# Designing a nanobody against an AraC-like DNA-binding protein

The target is an AraC-like DNA-binding protein from Pseudomonadota: MSERSLKRLMVQETGLSFGRWRRQLHLVIALRELASGATVQRVSSDLGYESATAFIVMFKKALGTTPARYFAS

The starting nanobody, numbered sequentially rather than by an antibody scheme: EVQLVESGGGLVQPGGSLRLSCAASGFTFSGFLMSWVRQAPGKGLEWVATISRDGSSTDYVDSVKGRFTISRDNAKKSLYLQMNSLRAEDTAVYYCAADVKLRDTGTLLFVYRGQGTLVTVSS

Predicted structure:
């Protein structure tokens, strides 16, 4: 079995990659700040996103809706 | 300041009942799924139960099914765990946790956790 095949199998078995860890950390921080009343603009800046739009795209992909709609209900 | 404060723990005999409460403040309570997790002495954390944001869906670890009932009251920002038919193996510190379900993996991401309340089941 090739080294590339072993690496692919390990990712499939764990379901985690380095990029996923960073996104999960950003989500925990974002959810804590937003739930405490921080603005989307403040949160995206604190996490180092180029724009609020970039942050909203990440958030929507992870949670299925925008930050505003998630906390409005 | 975010707080999750558990209460209702204590000493109870096997077969007895306890009702745990968790009072939340400082965050949008209705935005989160809520869970109970527990830690028996000298052991790791064990997930016990989760309730959906609106309370319509619940899930339990097999060892407590039929004995424990999780519930929430969003108007009161409170989470509850009714524990019946208690056994010695239920002895643990019980933690209230606020979490989200990731749409792309279906897994829970724990965002807040309280300081815990001790439940001791002993003859």

All structures and binding outcomes here are computed predictions, not measurements.

## 1. Arg103Glu

What does reversing a charge in the binder's CDR3 do, when the starting design has no reliable pose to show what Arg103 touches? Predicted binding is essentially unchanged. The candidate cannot be placed with confidence either, so there are no contacts to interpret.

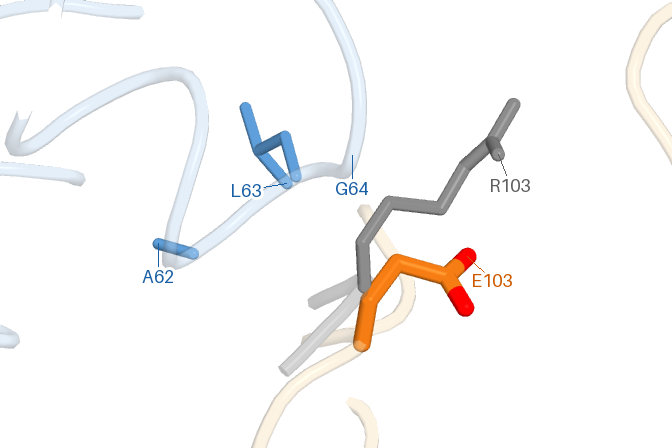
Arg103Glu near target Ala62, Leu63 and Gly64 (blue), with the old side chain (gray) overlaid on the pose of the new (orange). The close-ups each come from a single predicted structure, whose polar contacts are dashed; the text counts only contacts that most of the models share.

## 2. Tyr112Phe

The partners of Tyr112, also in CDR3, are equally uncertain, so does removing its hydroxyl matter? The candidate is predicted to bind better and becomes the parent sequence. A defined pose appears, with Phe112 against target Arg32 and Ala35. This helical patch probably prefers a ring without a polar tip.

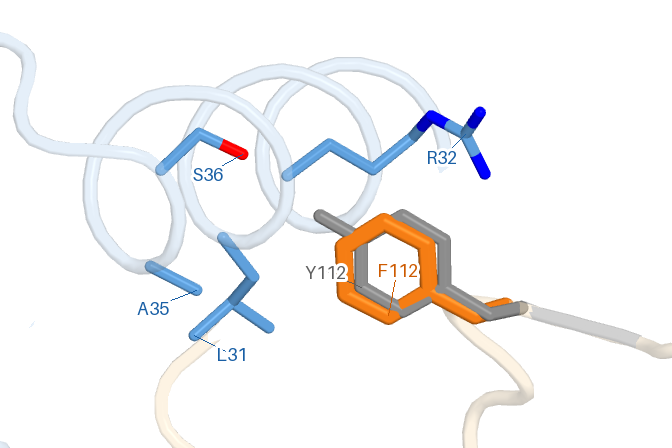
Tyr112Phe beside target Leu31, Arg32, Ala35 and Ser36.

## 3. Phe27Val

Phe27 in CDR1 rests on target Ala35; what if it shrinks to valine? The candidate ranks about the same and is set aside. Val27 makes no lasting contact, while binder Leu102 gains one with target Leu27, perhaps offsetting the loss.

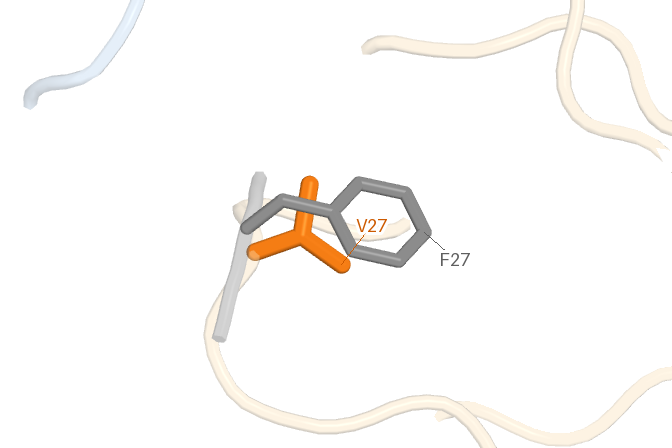
Phe27Val, with the old binder overlaid on the new pose and no target residue nearby.

## 4. Ser30Asp

How does a negative charge fare where Ser30 of CDR1 only grazes target Ser73? Predicted affinity holds level, and serine stays. Asp30 finds no steady partner, suggesting a peripheral position.

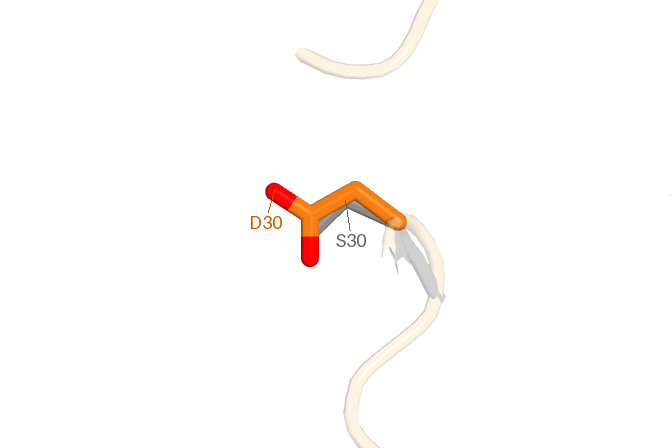
Ser30Asp, with the old binder overlaid on the new pose and no target residue in range.

## 5. Arg103Gln

Binder Arg103 now lies against target Leu63 and Gly64 and shares a backbone hydrogen bond with target Ala62. Does its charge count? Glutamine leaves predicted binding unchanged and is not adopted. It touches target Ala62 and Leu63 and preserves the hydrogen bond, which involves no side-chain atoms.

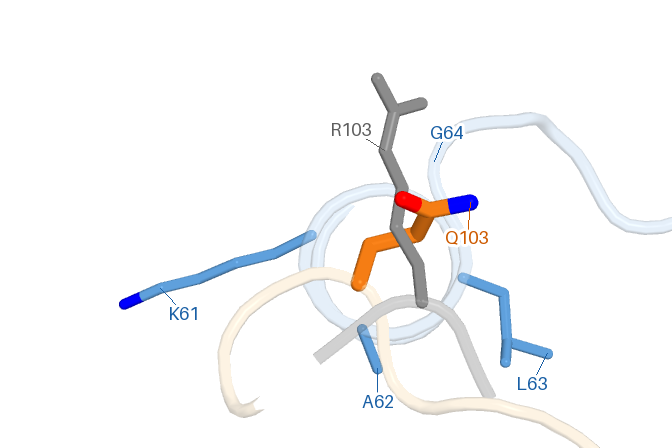
Arg103Gln beside target Ala62, Leu63 and Gly64.

## 6. Gly31Trp

Gly31 in CDR1 hydrogen-bonds through its backbone to target Tyr70. What happens when the smallest residue becomes the largest? The swap is expected to enhance affinity and is carried forward. Trp31 meets target Leu34, Ala35 and Phe71, although binder Phe32 loses touch with that phenylalanine. The broad indole likely covers hydrophobic surface that glycine cannot reach.

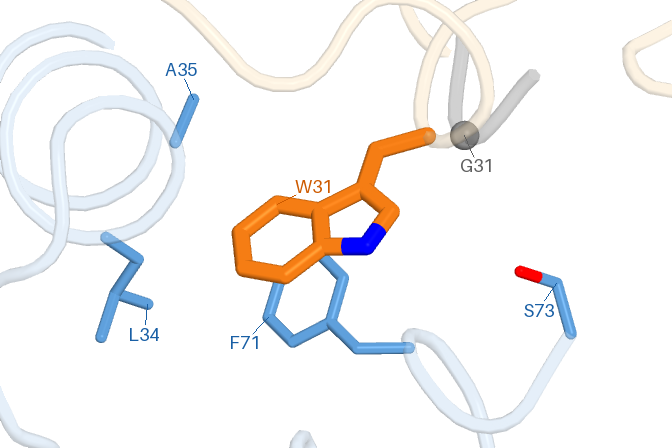
Gly31Trp beside target Leu34, Ala35, Phe71 and Ser73.

## 7. Arg103Phe

Would a ring make a difference where binder Arg103 meets target Ala62, Leu63 and Gly64? The ranking hardly moves, so the parent sequence stands. Despite a shift in pose, Phe103 reproduces arginine's backbone bond and packing.

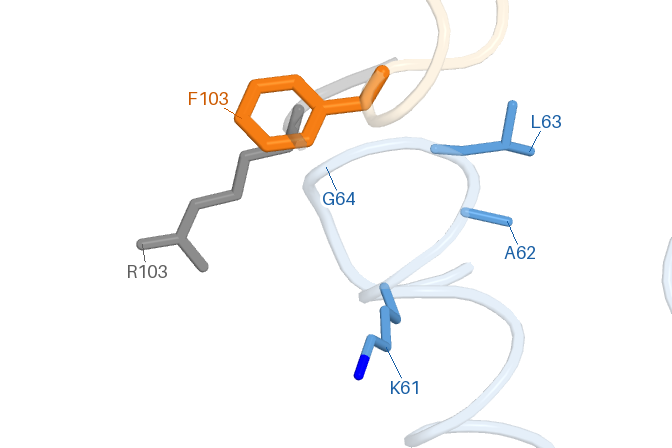
Arg103Phe beside target Ala62, Leu63 and Gly64.

## 8. Arg103Tyr

And if binder Arg103, facing those same target residues, gives way to a ring with a hydroxyl? Predicted binding is again unchanged, and arginine remains. Tyr103 makes the same contacts, suggesting that the backbone matters more here than the side chain.

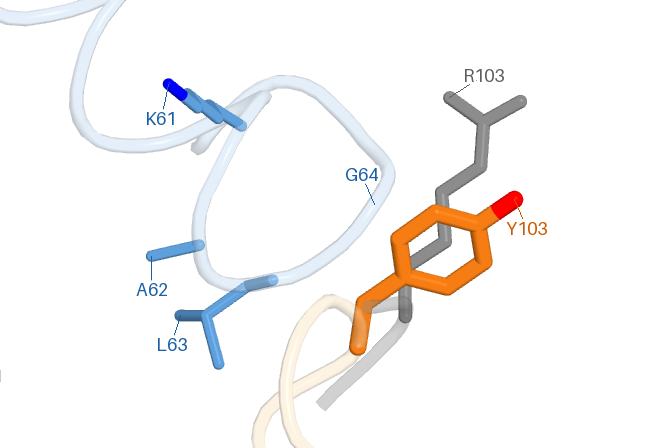
Arg103Tyr beside target Ala62, Leu63 and Gly64.

## 9. Thr28Trp

Thr28 in CDR1 shares a backbone hydrogen bond with target Ala35. What does a tryptophan do here? This candidate is predicted to bind worse and is dropped. Trp28 keeps the bond and leans on that alanine, but the pose moves and binder Trp31 leaves target Leu34. The added bulk may disturb how the loop sits.

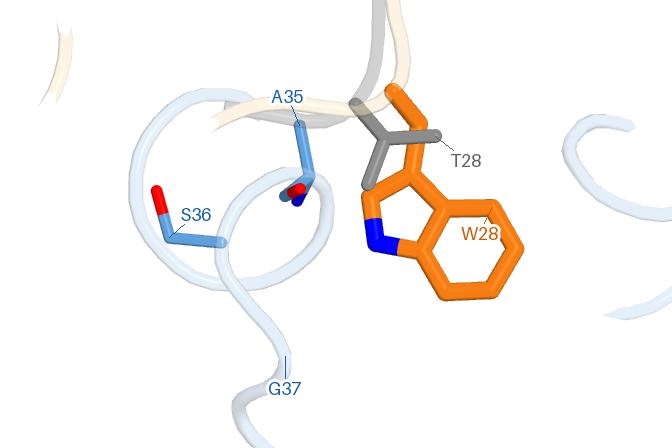
Thr28Trp beside target Ala35, Ser36 and Gly37.

## 10. Phe112Trp

Binder Phe112 lies along target Arg32; how does a larger ring compare? It ranks about level, and phenylalanine stays. Trp112 reaches target Ala35 as well, but binder Thr28 loses its backbone bond to that residue and binder Trp31 loses target Leu34. Gains and losses plausibly cancel.

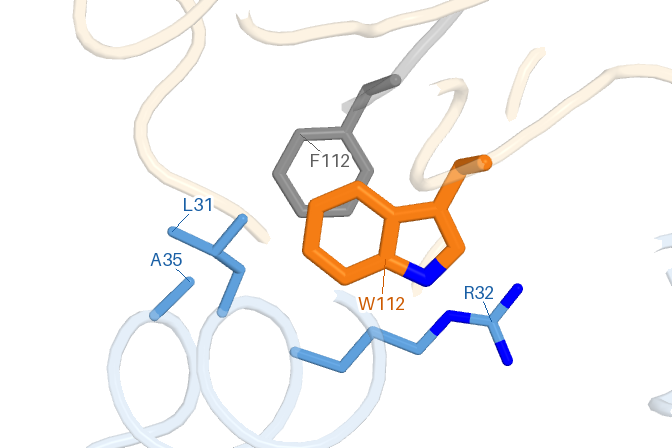
Phe112Trp beside target Leu31, Arg32 and Ala35.

## 11. Leu33Phe

Can enlarging Leu33, a CDR1 residue with no consistent target contact, have any effect? Predicted binding is reduced, so leucine is retained. Phe33 finds no partner either, yet the pose shifts. Binder Trp31 trades target Leu34 for packing against Tyr70, and binder Phe27 and Thr28 lose their links to target Ala35. Position 33 may support the loop indirectly.

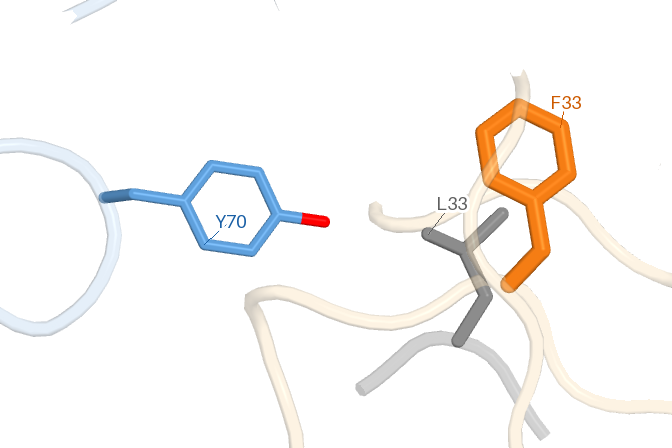
Leu33Phe with target Tyr70.

## 12. Lys101Arg, Arg103Phe and Phe110Tyr

In CDR3, Lys101 brushes target Ala62 and Leu63, Arg103 engages the target from Ala62 to Gly64, and Phe110 skims target Val28. What comes of swapping all three? The candidate ranks higher and becomes the parent sequence.

The pose shifts, but the contacts change too little to explain the gain: Arg101 grazes target Leu63, while Phe103 and Tyr110 keep their predecessors' partners. Arg103Phe alone is neutral, and no single swap can take the credit.

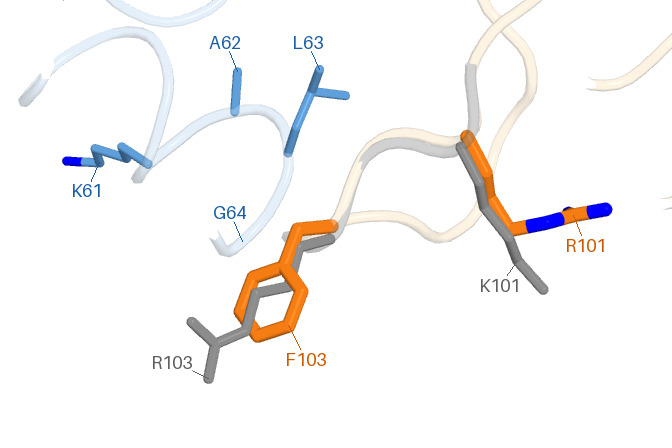
Arg103Phe and Lys101Arg beside target Lys61, Ala62, Leu63 and Gly64.

## 13. Leu109Ile, Val111Ile and Phe112Tyr

Along CDR3, Leu109 sits against target Leu27 and Val28, Val111 against target Leu31 and Arg32, and Phe112 against target Arg32 and Ala35. How does this stretch respond to three conservative swaps? They are expected to reduce affinity and are discarded.

Ile109 only brushes target Gln24 and Val28. Ile111 meets target Val28 and Leu31 and keeps a backbone bond to target Arg32, which Tyr112 both touches and hydrogen-bonds. Looser packing at 109 or the restored hydroxyl at 112 could be responsible, but the effects cannot be separated.

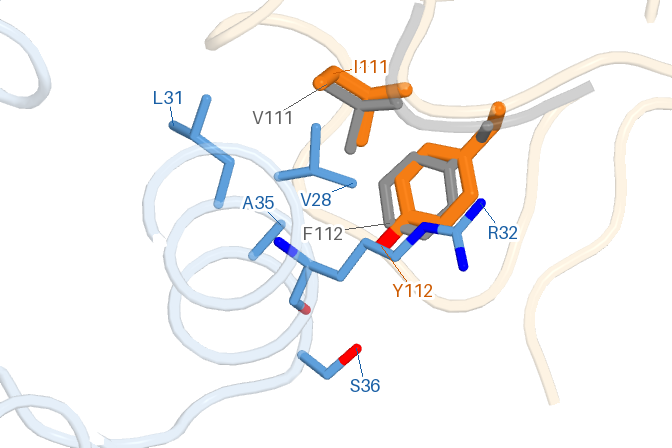
Val111Ile and Phe112Tyr beside target Val28, Leu31, Arg32 and Ala35.

## 14. Phe27Asn

What if binder Phe27, still touching target Ala35, turns small and polar? Predicted binding is improved, and the swap joins the parent sequence. Asn27 has no steady target contact, but binder Val2 and Thr28 settle against target Ala35 as binder Phe32 leaves it. Since valine brings no gain in an earlier background, asparagine may favor a useful loop shape beyond simply removing bulk.

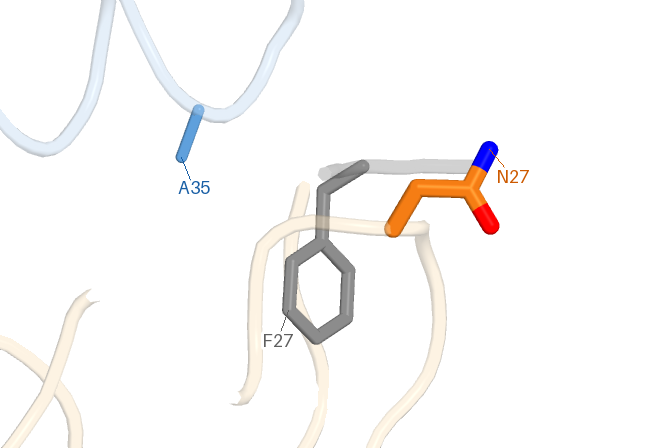
Phe27Asn with target Ala35.

## 15. Thr105Asp, Tyr110Lys and Phe112Gln

Binder Thr105 and Tyr110 lightly touch target Arg20 and Val28 respectively, while binder Phe112 covers target Arg32 and Ala35. How does a more polar CDR3 fare? It is predicted to bind far worse and is rejected. No reliable pose remains. Losing the ring at 112 is a plausible cause, though either new charge could contribute.

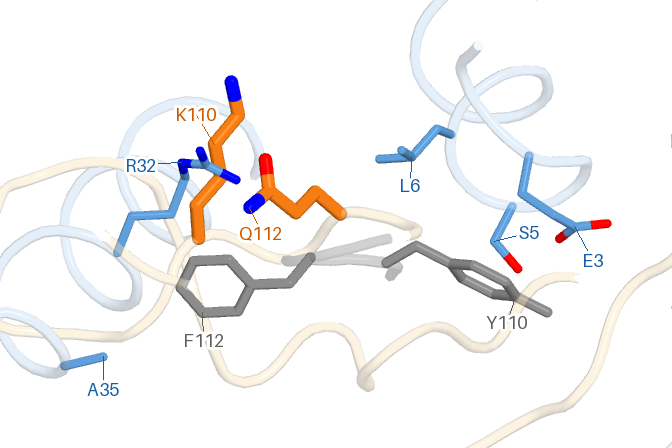
Tyr110Lys and Phe112Gln overlaid on the earlier pose, with target Glu3, Ser5, Leu6, Arg32 and Ala35.

## 16. Arg53Lys

Arg53 in CDR2 rests on target Tyr70 and hydrogen-bonds to its backbone and to target Ser73. Does the kind of positive side chain matter? Predicted affinity is about the same, and arginine stays. Lys53 makes all those contacts, so a long hydrogen-bond donor seems sufficient.

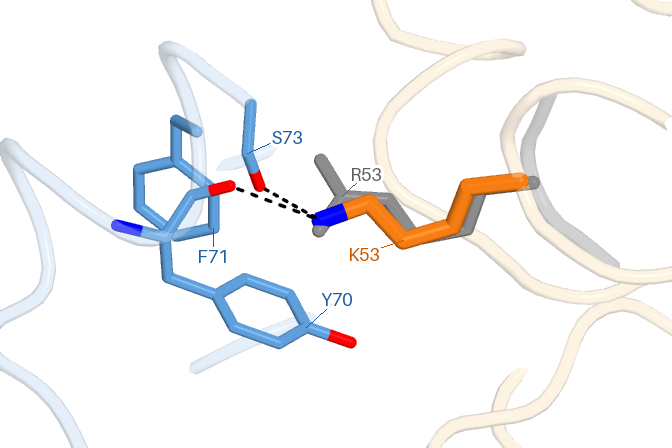
Arg53Lys beside target Tyr70, Phe71 and Ser73.

## 17. Trp31Glu

Binder Trp31 spans target Leu34, Ala35 and Phe71, with a backbone bond to target Tyr70. What does an acid do in its place? The candidate ranks far lower and is not kept. Glu31 retains only the bond and the contact with target Phe71. As the pose shifts, binder Val2 and Arg53 lose packing, and binder Asp104 loses its salt bridge to target Arg20. A carboxylate probably suits this nonpolar patch poorly.

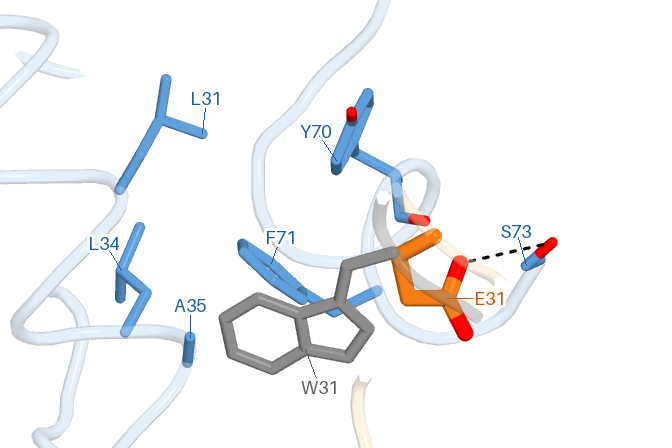
Trp31Glu beside target Leu34, Ala35, Tyr70 and Phe71.

## 18. Trp31Tyr

Can another aromatic stand in for binder Trp31 on target Leu34, Ala35 and Phe71? Predicted binding is sharply reduced, so tryptophan stays. Tyr31 keeps the backbone bond to target Tyr70, adds a hydrogen bond to target Phe71, and lies against that residue and target Ser73. However, it leaves target Leu34 and Ala35, and in the shifted pose binder Arg53 loses target Tyr70. The indole's breadth appears to matter more than aromatic character alone.

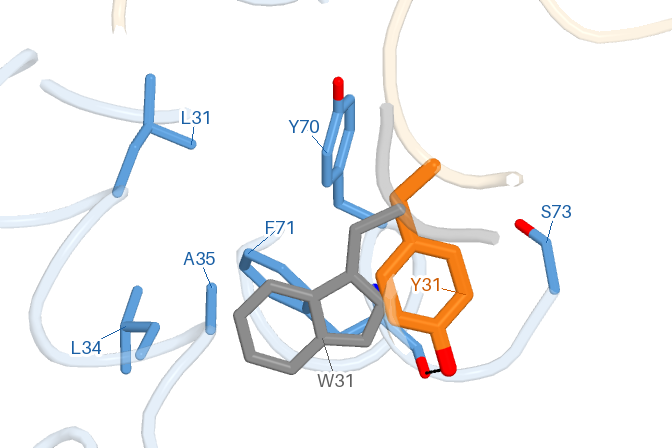
Trp31Tyr beside target Leu34, Ala35, Tyr70, Phe71 and Ser73.

## 19. Asp99Ala

Asp99, near the start of CDR3, has no persistent target contact. What follows from removing its charge? The candidate is predicted to bind better, and the swap is kept. Ala99 has no steady partner either, so the contacts do not explain the result; an effect on loop shape is possible.

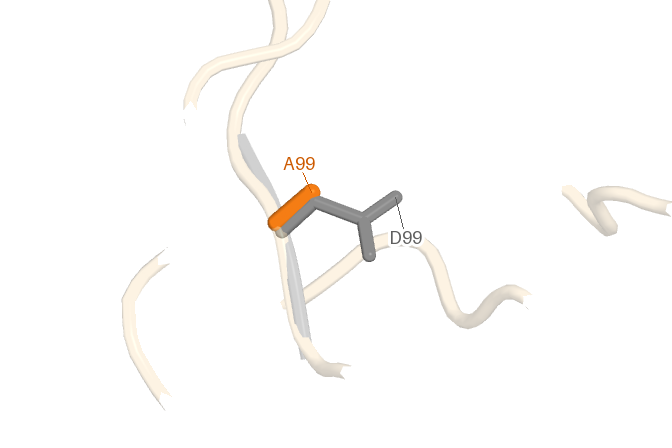
Asp99Ala, with no target residue close enough to draw.

## What this target wants from a binder

The best design carries Phe27Asn, Gly31Trp, Asp99Ala, Lys101Arg, Arg103Phe, Phe110Tyr and Tyr112Phe. It has a confidently modelled interface and is predicted to bind far better than the start.

Its sequence: EVQLVESGGGLVQPGGSLRLSCAASGNTFSWFLMSWVRQAPGKGLEWVATISRDGSSTDYVDSVKGRFTISRDNAKKSLYLQMNSLRAEDTAVYYCAAAVRLFDTGTLLYVFRGQGTLVTVSS

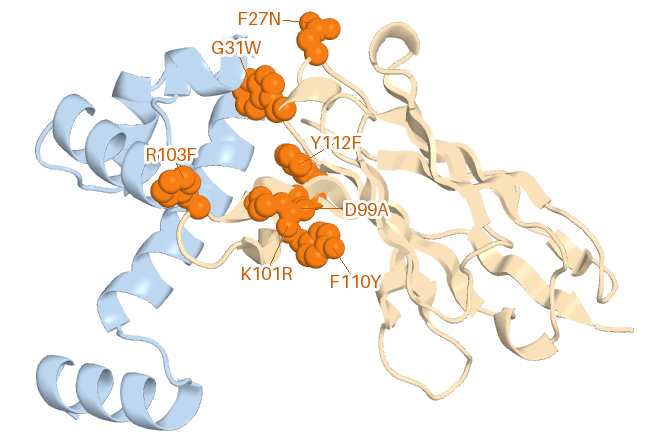
The final complex, with the target pale blue, the binder pale orange and the side chains that differ from the start as orange spheres.

The predictions favor nonpolar coverage of the target's helices. That means tryptophan at binder position 31, over target Leu34, Ala35 and Phe71, and phenylalanine or tryptophan at 112, against target Arg32 and Ala35. The binder's aliphatic Val100, Leu109 and Val111 extend the coverage to target Leu27, Val28, Leu31 and Leu63.

Polar contacts complete the modelled interface. Arginine or lysine at binder position 53 reaches the backbone of target Tyr70, and binder Asp104 pairs with target Arg20 and Arg23. Binder position 103 bonds to target Ala62 through its backbone and accepts varied side chains. Away from direct contact, the binder's Asn27 and Ala99 are favored.

The predictions argue against added bulk at binder positions 28 and 33, glutamate or tyrosine at 31, tyrosine at 112, and making 105, 110 and 112 more polar together.